# Reading a Strand-Edge Interface, One Substitution at a Time

## The chemical problem

The target is a Roadblock/LAMTOR2 domain-containing protein from Pseudomonadota, and the binder is a 78-residue minibinder. Structures and effects on binding alike were computed, not measured: every outcome below rests on scoring a modelled interface, not on an experiment.

Target sequence: MAGRVRSILRNLQASSAHIEACAVVTLDGLLIASVMSDEVNADRFAAMCASLLTLASRAAQEIARGDLRQIILDGSEGQMLLTHAGGCGVLAVAGRPTAQLGKLILDARSTARELAELEG

Starting binder sequence: SKKEEKAEKLKDFLKGEESLSEKDKERIVKRFEEILKEDENAVFEAPPPTLDGKSPLLLIFAWKDKDGNPYLYVFVIQ

Backbone model:
């Protein structure tokens, strides 16, 4: 499972120089698999994922009232996307500030669908 | 139009946010206008900080794609 997940993540990161890190995390924010540029601090990345999942849970209770498919965080240091990946958990993607956000959103959605299909 | 009314409400909300630069306000409005092109029923919300004081101020855009899947876009404003 993790080997196939990592291969999918590697393909995602290879598709764009603007992706710093991508990972599959549990709903509690535990990294299951990741592909990161050498400059990325893994502990900080995991902490950001956990913080975003906390935000997602709060927002779902207050606003969406359903299972969120994707959360896009737009900050001064870049973008962070969390996308529901079925039984694999959540696909986390960290984009540099130079990333084309629309493409990043679509690529994350496509990759999350691919990950969700691995449970078969 | 419905889209223009929603965008104007967001602009009015942002006038009250003195911590944001005008460039940030323009970026935020442009993003919401792009979301409205995908879903005219998109909404924005600024939930209050939690009582523990650890949550940052947020601006959240919520919308659905054509298949009904819900999405959030989150700006951290402080």
């Amino acid at each position: 499972m993790a080997g196939r997940v990592r291969s999918i993540l590697r393909n995602l990161q290879a598709s764009s120089a603007h992706i710093e890190a991508c990972a599959v995390v549990t709903l509690d924010g535990l990294l299951i698999a990741s592909v990161m540029s050498d400059e990325v601090n893994a502990d900080r990345f995991a902490a950001m994922c956990a913080s975003l999942l906390t935000l997602a849970s709060r927002a779902a209770q207050e606003i969406a009232r359903g299972d969120l498919r994707q959360i896009i965080l737009d900050g001064s240091e870049g973008q962070m996307l969390l996308t529901h990946a079925g039984g694999c958990g959540v696909l986390a993607v960290a984009g540099r500030p130079t990333a084309q956000l629309g493409k990043l959103i679509l690529d994350a959605r496509s990759t999350a669908r691919e990950l969700a299909e691995l449970e078969g | 139009s419905k889209k223009e009314e929603k965008a104007e409400k967001l602009k009015d909300f942002l006038k009250g946010e003195e911590s944001l630069s005008e460039k940030d306000k323009e970026r935020i409005v442009k993003r919401f206008e792009e979301i409205l092109k995908e879903d005219e029923n998109a909404v924005f919300e600024a939930p209050p900080p939690t009582l523990d004081g650890k949550s940052p101020l947020l601006l959240i855009f919520a919308w659905k794609d054509k298949d009904g899947n819900p999405y959030l876009y989150v700006f951290v404003i402080q």

The site set a mixed problem. The target offered a strand, Q70 to D74, whose backbone could pair with a binder strand. Beside it lay nonpolar helix residues, including A56, A60, I63, A64 and L101, and charged ones: D67, R69, D74 and R109. In the starting model, binder strand 3 (N69 to V76) ran along the target strand, while binder I60 and E45 lay against target I63. Each round below changed the best design so far, called the reference.

## Round 1: S55K + P70V

Binder S55, in a loop, hydrogen-bonded to target R58. Binder P70, in strand 3, touched target L68 and made a backbone hydrogen bond with target R69. Applied to the reference, S55K + P70V was predicted to favor binding, and the double variant became the new reference. K55 had no lasting contact, whereas V70 reached target A64, G66, D67 and L68, with backbone hydrogen bonds to D67 and R69. The compact nonpolar valine probably suited this surface, though the pair was never separated.

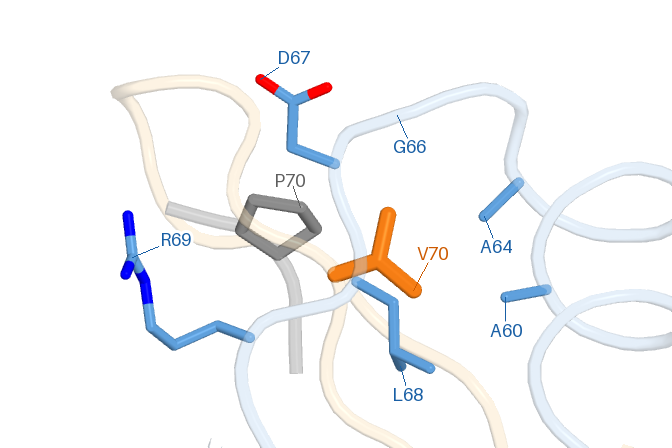
Close-up of P70V, with the old side chain in gray, the new one in orange and target residues A60, A64, G66, D67, L68 and R69 in blue. These views use one predicted model apiece and draw its polar contacts as dashes; the discussion ignores those that don't recur across predictions.

## Round 2: Y73R

Binder Y73, in the middle of strand 3, lay against target I72, D74 and L101 and hydrogen-bonded to D74. For binding to the target, Y73R was predicted to be severely harmful, so the reference stood. The model gave no trustworthy placement for R73. Arginine's positive charge could in principle have paired with D74; the likely cost was the aromatic ring, lost from beside I72 and L101.

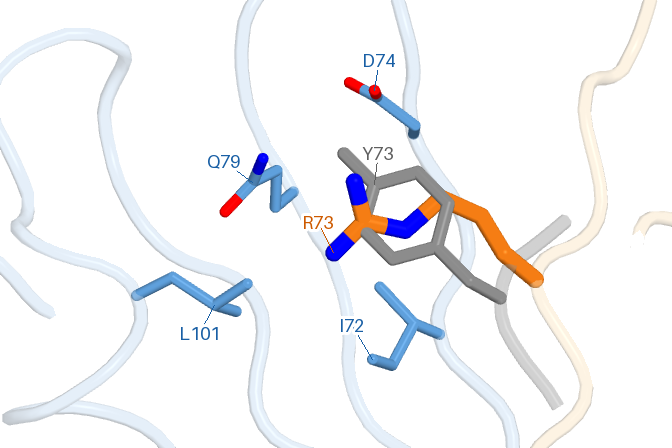
Close-up of Y73R, with target residues I72, D74, Q79 and L101.

## Round 3: V74A

Next along the strand, binder V74 made backbone hydrogen bonds with target I72 and D74, and its side chain touched L73. With V74A installed, the binder was predicted to be an inferior one, and the reference was kept. The variant's contacts could not be read reliably. Alanine offers less nonpolar surface than valine, which may have weakened the packing at L73.

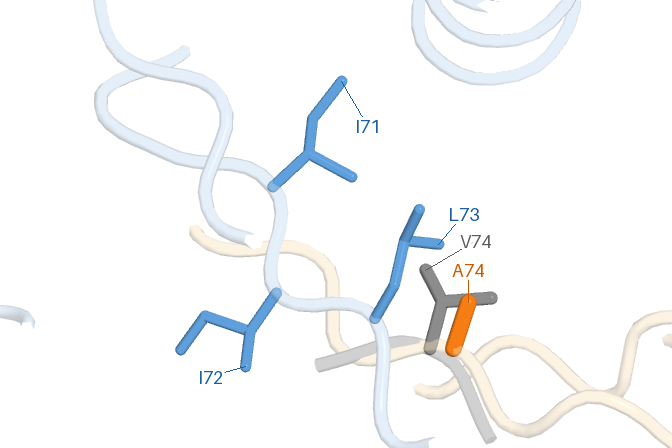
Close-up of V74A, with target residues I71, I72 and L73.

## Round 4: A62R

Binder A62, in strand 2, rested against target I63. The predicted change in binding for A62R was a decrease, and the reference was retained. No dependable position emerged for R62. A long, charged side chain is a poor match for a nonpolar isoleucine, which is the probable reason.

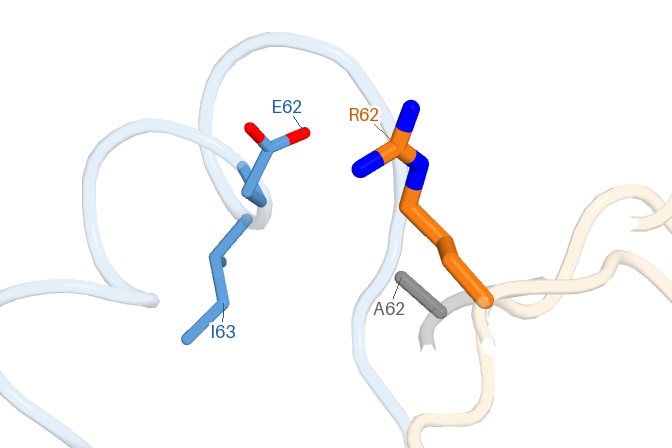
Close-up of A62R, with target residues E62 and I63.

## Round 5: L72M + Y73E

Binder L72 packed against target A56, A60, L68 and I71 and made backbone hydrogen bonds with Q70 and I72. Its neighbor Y73 kept the contacts described in round 2. With L72M + Y73E introduced, the predicted affinity of the binder for the target fell sharply, and the reference was unchanged. Neither new residue was placed with confidence. E73 would have lacked the aromatic ring and brought a negative charge near target D74, but the round could not divide the loss between the two substitutions.

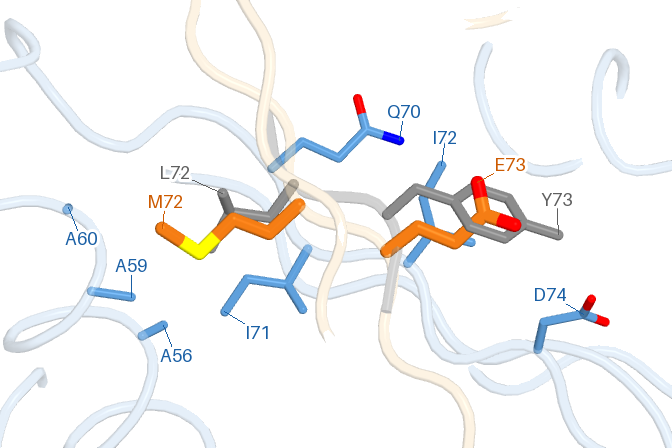
Close-up of L72M + Y73E, with target residues A56, A59, A60, Q70, I71, I72 and D74.

## Round 6: P48F

Binder P48 sat in a loop and had no lasting contact with the target. Applied to the reference, P48F was predicted to disfavor binding strongly, and it was not carried forward. The model did not settle on a position for F48. With no contact before and no reliable one after, the interface did not explain the result.

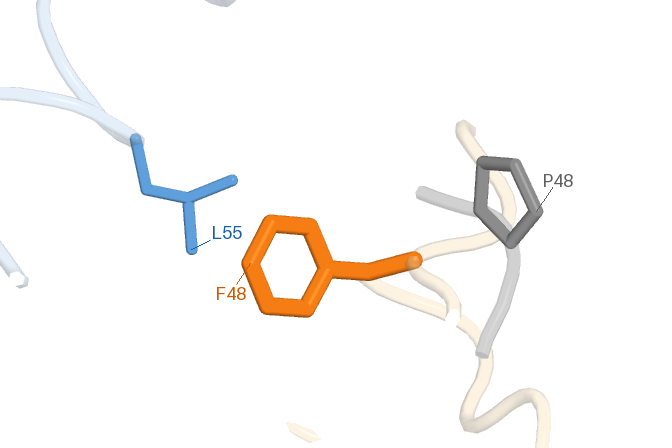
Close-up of P48F, with the variant laid onto the earlier design's pose and target residue L55 drawn.

## Round 7: Y73K

Binder Y73 still touched target I72, D74 and L101 and hydrogen-bonded to D74. For binding to the target, Y73K was predicted to be very harmful, leaving the reference in place. K73 had no reliable placement. As with arginine, a positive charge near D74 apparently did not make up for the missing ring.

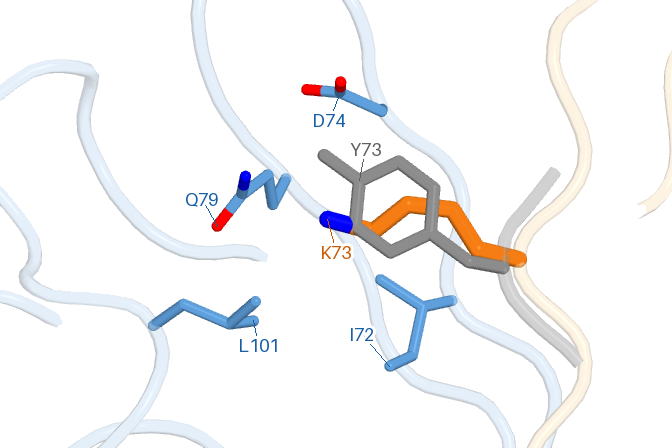
Close-up of Y73K, with target residues I72, D74, Q79 and L101.

## Round 8: V70Y

Binder V70, carried since round 1, lay against target A64, G66, D67 and L68, with backbone hydrogen bonds to D67 and R69. With V70Y installed, the binder was predicted to be a far inferior one, and V70 stayed in the reference. The position of Y70 was too uncertain to interpret. Tyrosine is much bulkier than valine, and probably too large for this spot.

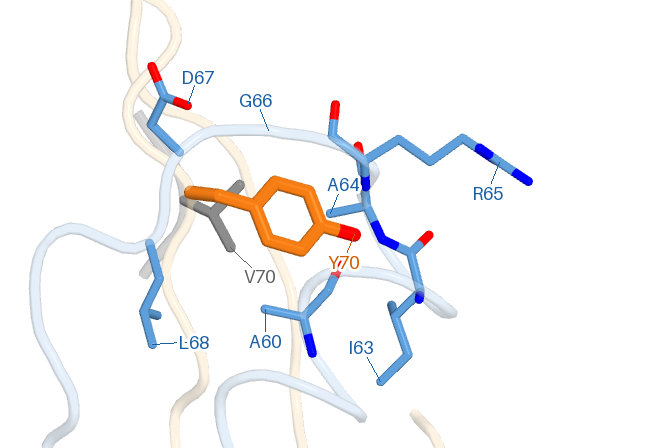
Close-up of V70Y, with the variant laid onto the earlier design's pose and target residues A60, I63, A64, R65, G66, D67 and L68 drawn.

## Round 9: A62G

Binder A62 again began against target I63. The predicted change in binding for A62G was essentially none, and the reference kept its alanine. G62 made only a slight contact with I63. The alanine side chain therefore seems to have contributed little, which suggests that the trouble with R62 came from what arginine added.

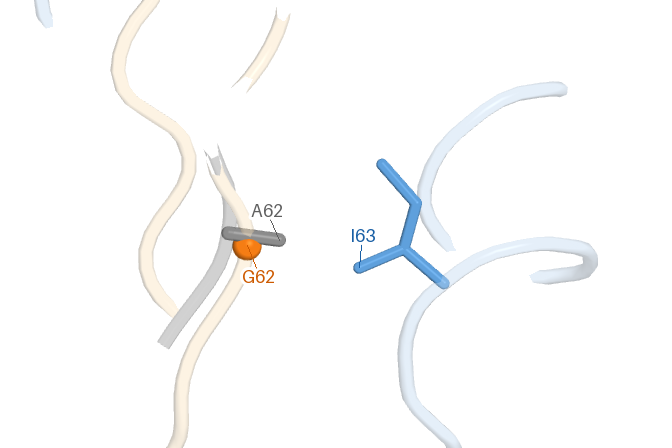
Close-up of A62G, with target residue I63.

## Round 10: N69K

Binder N69, at the start of strand 3, lay against target R69. With N69K introduced, the predicted affinity of the binder for the target rose, and K69 joined the reference. K69 formed a salt bridge with target D67 while keeping its contact with R69. Elsewhere, binder V74 gained target I71 and binder L58 lost target L55. The new pairing of opposite charges is the likeliest reason.

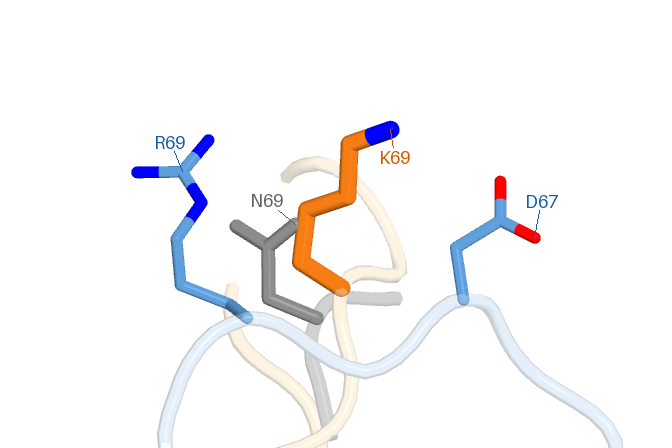
Close-up of N69K, with target residues D67 and R69.

## Round 11: V43A + V70I

Binder V43, in strand 1, only grazed target I63. Binder V70 packed on target A64, G66 and D67, with backbone hydrogen bonds to D67 and R69. Applied to the reference, V43A + V70I was predicted to disfavor binding strongly, and neither substitution was kept. Neither new side chain was reliably placed. Isoleucine is larger than valine and may have been crowded, but V43A could also have contributed.

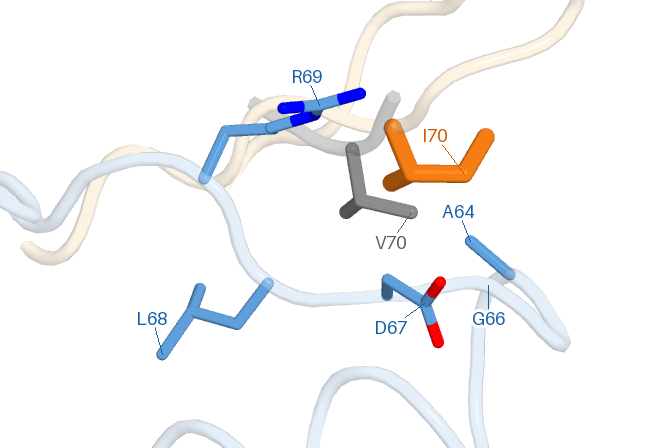
Close-up of V70I, with target residues A64, G66, D67, L68 and R69.

## Round 12: Y73R

This substitution came up again, now with K69 in the reference. Binder Y73 had the same contacts as before: target I72, D74 and L101, with a hydrogen bond to D74. For binding to the target, Y73R was again predicted to be severely harmful, and the reference held. R73 still had no dependable position. The loss of the aromatic ring remains the simplest explanation.

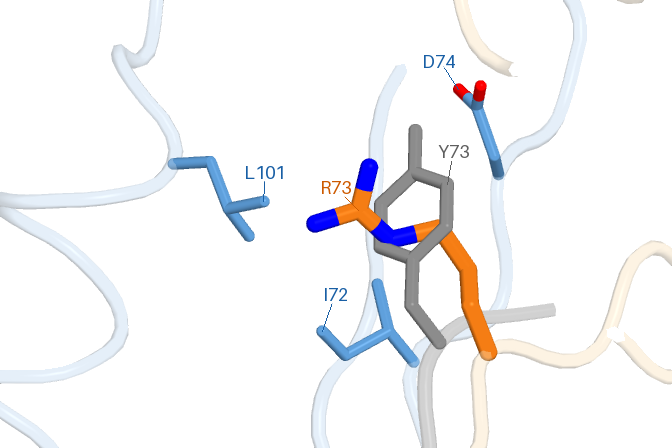
Close-up of Y73R, with target residues I72, D74 and L101.

## Round 13: Y71S

Binder Y71 spread across target R69, Q70 and R109. With Y71S installed, the binder was predicted to be a superior one, and S71 entered the reference. S71 touched only Q70, but hydrogen-bonded to it. Binder R31 gained target L101 and binder L72 gained target A60, while binder A62 lost I63 and binder V76 lost a backbone hydrogen bond with D74. A small polar side chain plausibly suited polar Q70.

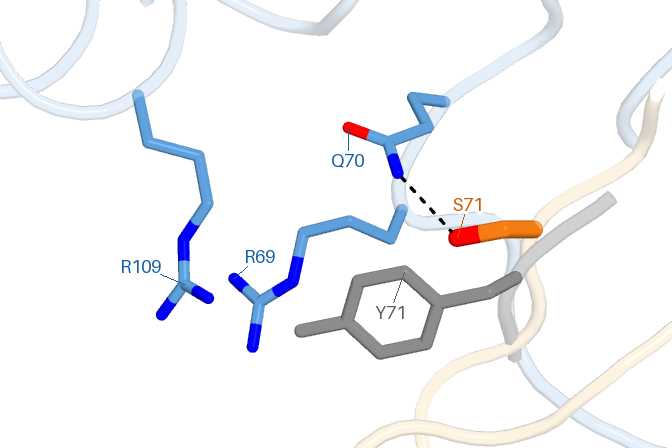
Close-up of Y71S, with target residues R69, Q70 and R109.

## Round 14: R27Y + V70K

Binder R27, in helix 2, formed a salt bridge with target D74. Binder V70 packed on target A60, A64, G66 and D67. The predicted change in binding for R27Y + V70K was a large decrease, and the reference was unaltered. Neither replacement could be placed confidently. Tyrosine cannot supply arginine's positive charge, and lysine puts a charge beside small nonpolar residues; either could have done the damage.

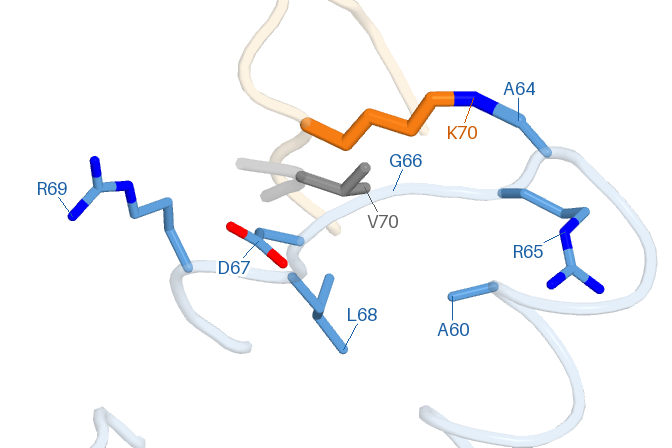
Close-up of V70K, with target residues A60, A64, R65, G66, D67, L68 and R69.

## Round 15: P47F

Binder P47, in strand 1, had no lasting contact with the target. With P47F introduced, the predicted affinity of the binder for the target rose, and F47 became part of the reference. F47 packed against target I63, although the salt bridge between binder K69 and target D67 disappeared. Added nonpolar contact probably explains the gain.

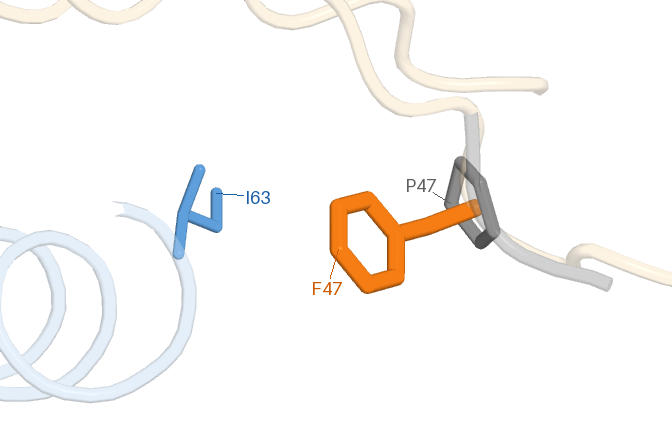
Close-up of P47F, with target residue I63.

## Round 16: I60H

Binder I60, in strand 2, packed on target I63. Applied to the reference, I60H was predicted to disfavor binding strongly, and I60 was retained. H60 touched target L55 instead, and binder E45 and F47 both lost I63. Histidine is more polar than isoleucine and probably a poorer partner for this nonpolar patch.

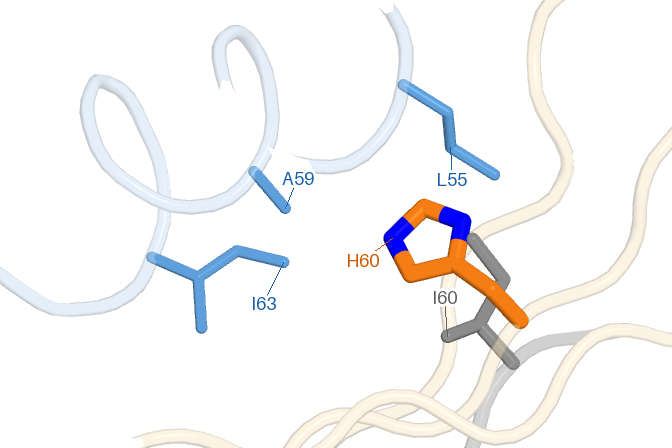
Close-up of I60H, with target residues L55, A59 and I63.

## Round 17: R27F + L72M

Binder R27 held its salt bridge with target D74, and binder L72 packed on target A56, A59, A60, L68 and I71. For binding to the target, R27F + L72M was predicted to be very harmful, and the reference stood. F27 hardly met D74, while M72 kept all of L72's contacts. Binder F47 and I60 also lost target I63. The missing charge pair is a plausible cause, but the two substitutions were not tested apart.

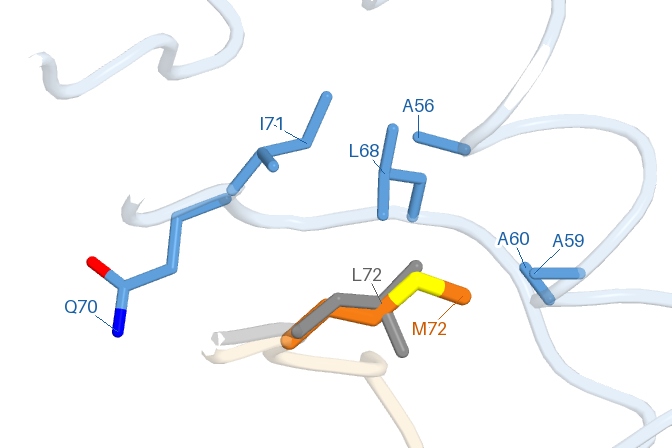
Close-up of L72M, with target residues A56, A59, A60, L68, Q70 and I71.

## The best design

The best design was the reference from round 15, which combined S55K, P70V, N69K, Y71S and P47F. It was predicted to bind far better than the starting design.

Best binder sequence: SKKEEKAEKLKDFLKGEESLSEKDKERIVKRFEEILKEDENAVFEAFPPTLDGKKPLLLIFAWKDKDGKVSLYVFVIQ

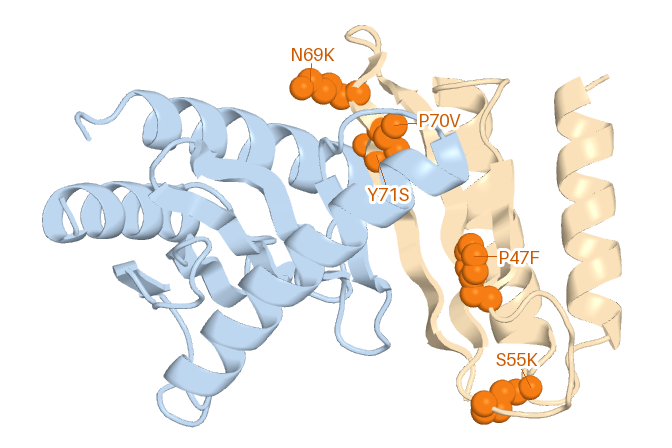
The whole final complex, with the target in pale blue, the binder in pale orange and the side chains that differ from the start as orange spheres.

## What this target wants from a binder

The predictions favor a binder strand paired with target Q70 to D74 through its backbone, with side chains matched to each neighbor. Position 73 carried the clearest demand: an aromatic tyrosine beside target I72, D74 and L101. Arginine and lysine both failed there in the model, as did glutamate alongside L72M. Position 70 favored compact, nonpolar valine; tyrosine was predicted to be much worse, and isoleucine and lysine fared badly in pairs that leave some doubt.

At position 74, valine was preferred to alanine. Small, polar serine suited position 71, beside target Q70, and positively charged lysine suited position 69, near target D67, even though its salt bridge did not persist.

Around target I63, the predictions favor nonpolar side chains: isoleucine at 60 and phenylalanine at 47. Position 62 tolerated alanine or glycine but not arginine. Phenylalanine at 48 is best avoided, for reasons the contacts do not show. Keeping R27 opposite target D74 and L72 against the target's alanines is the cautious choice, since both were changed only in combination.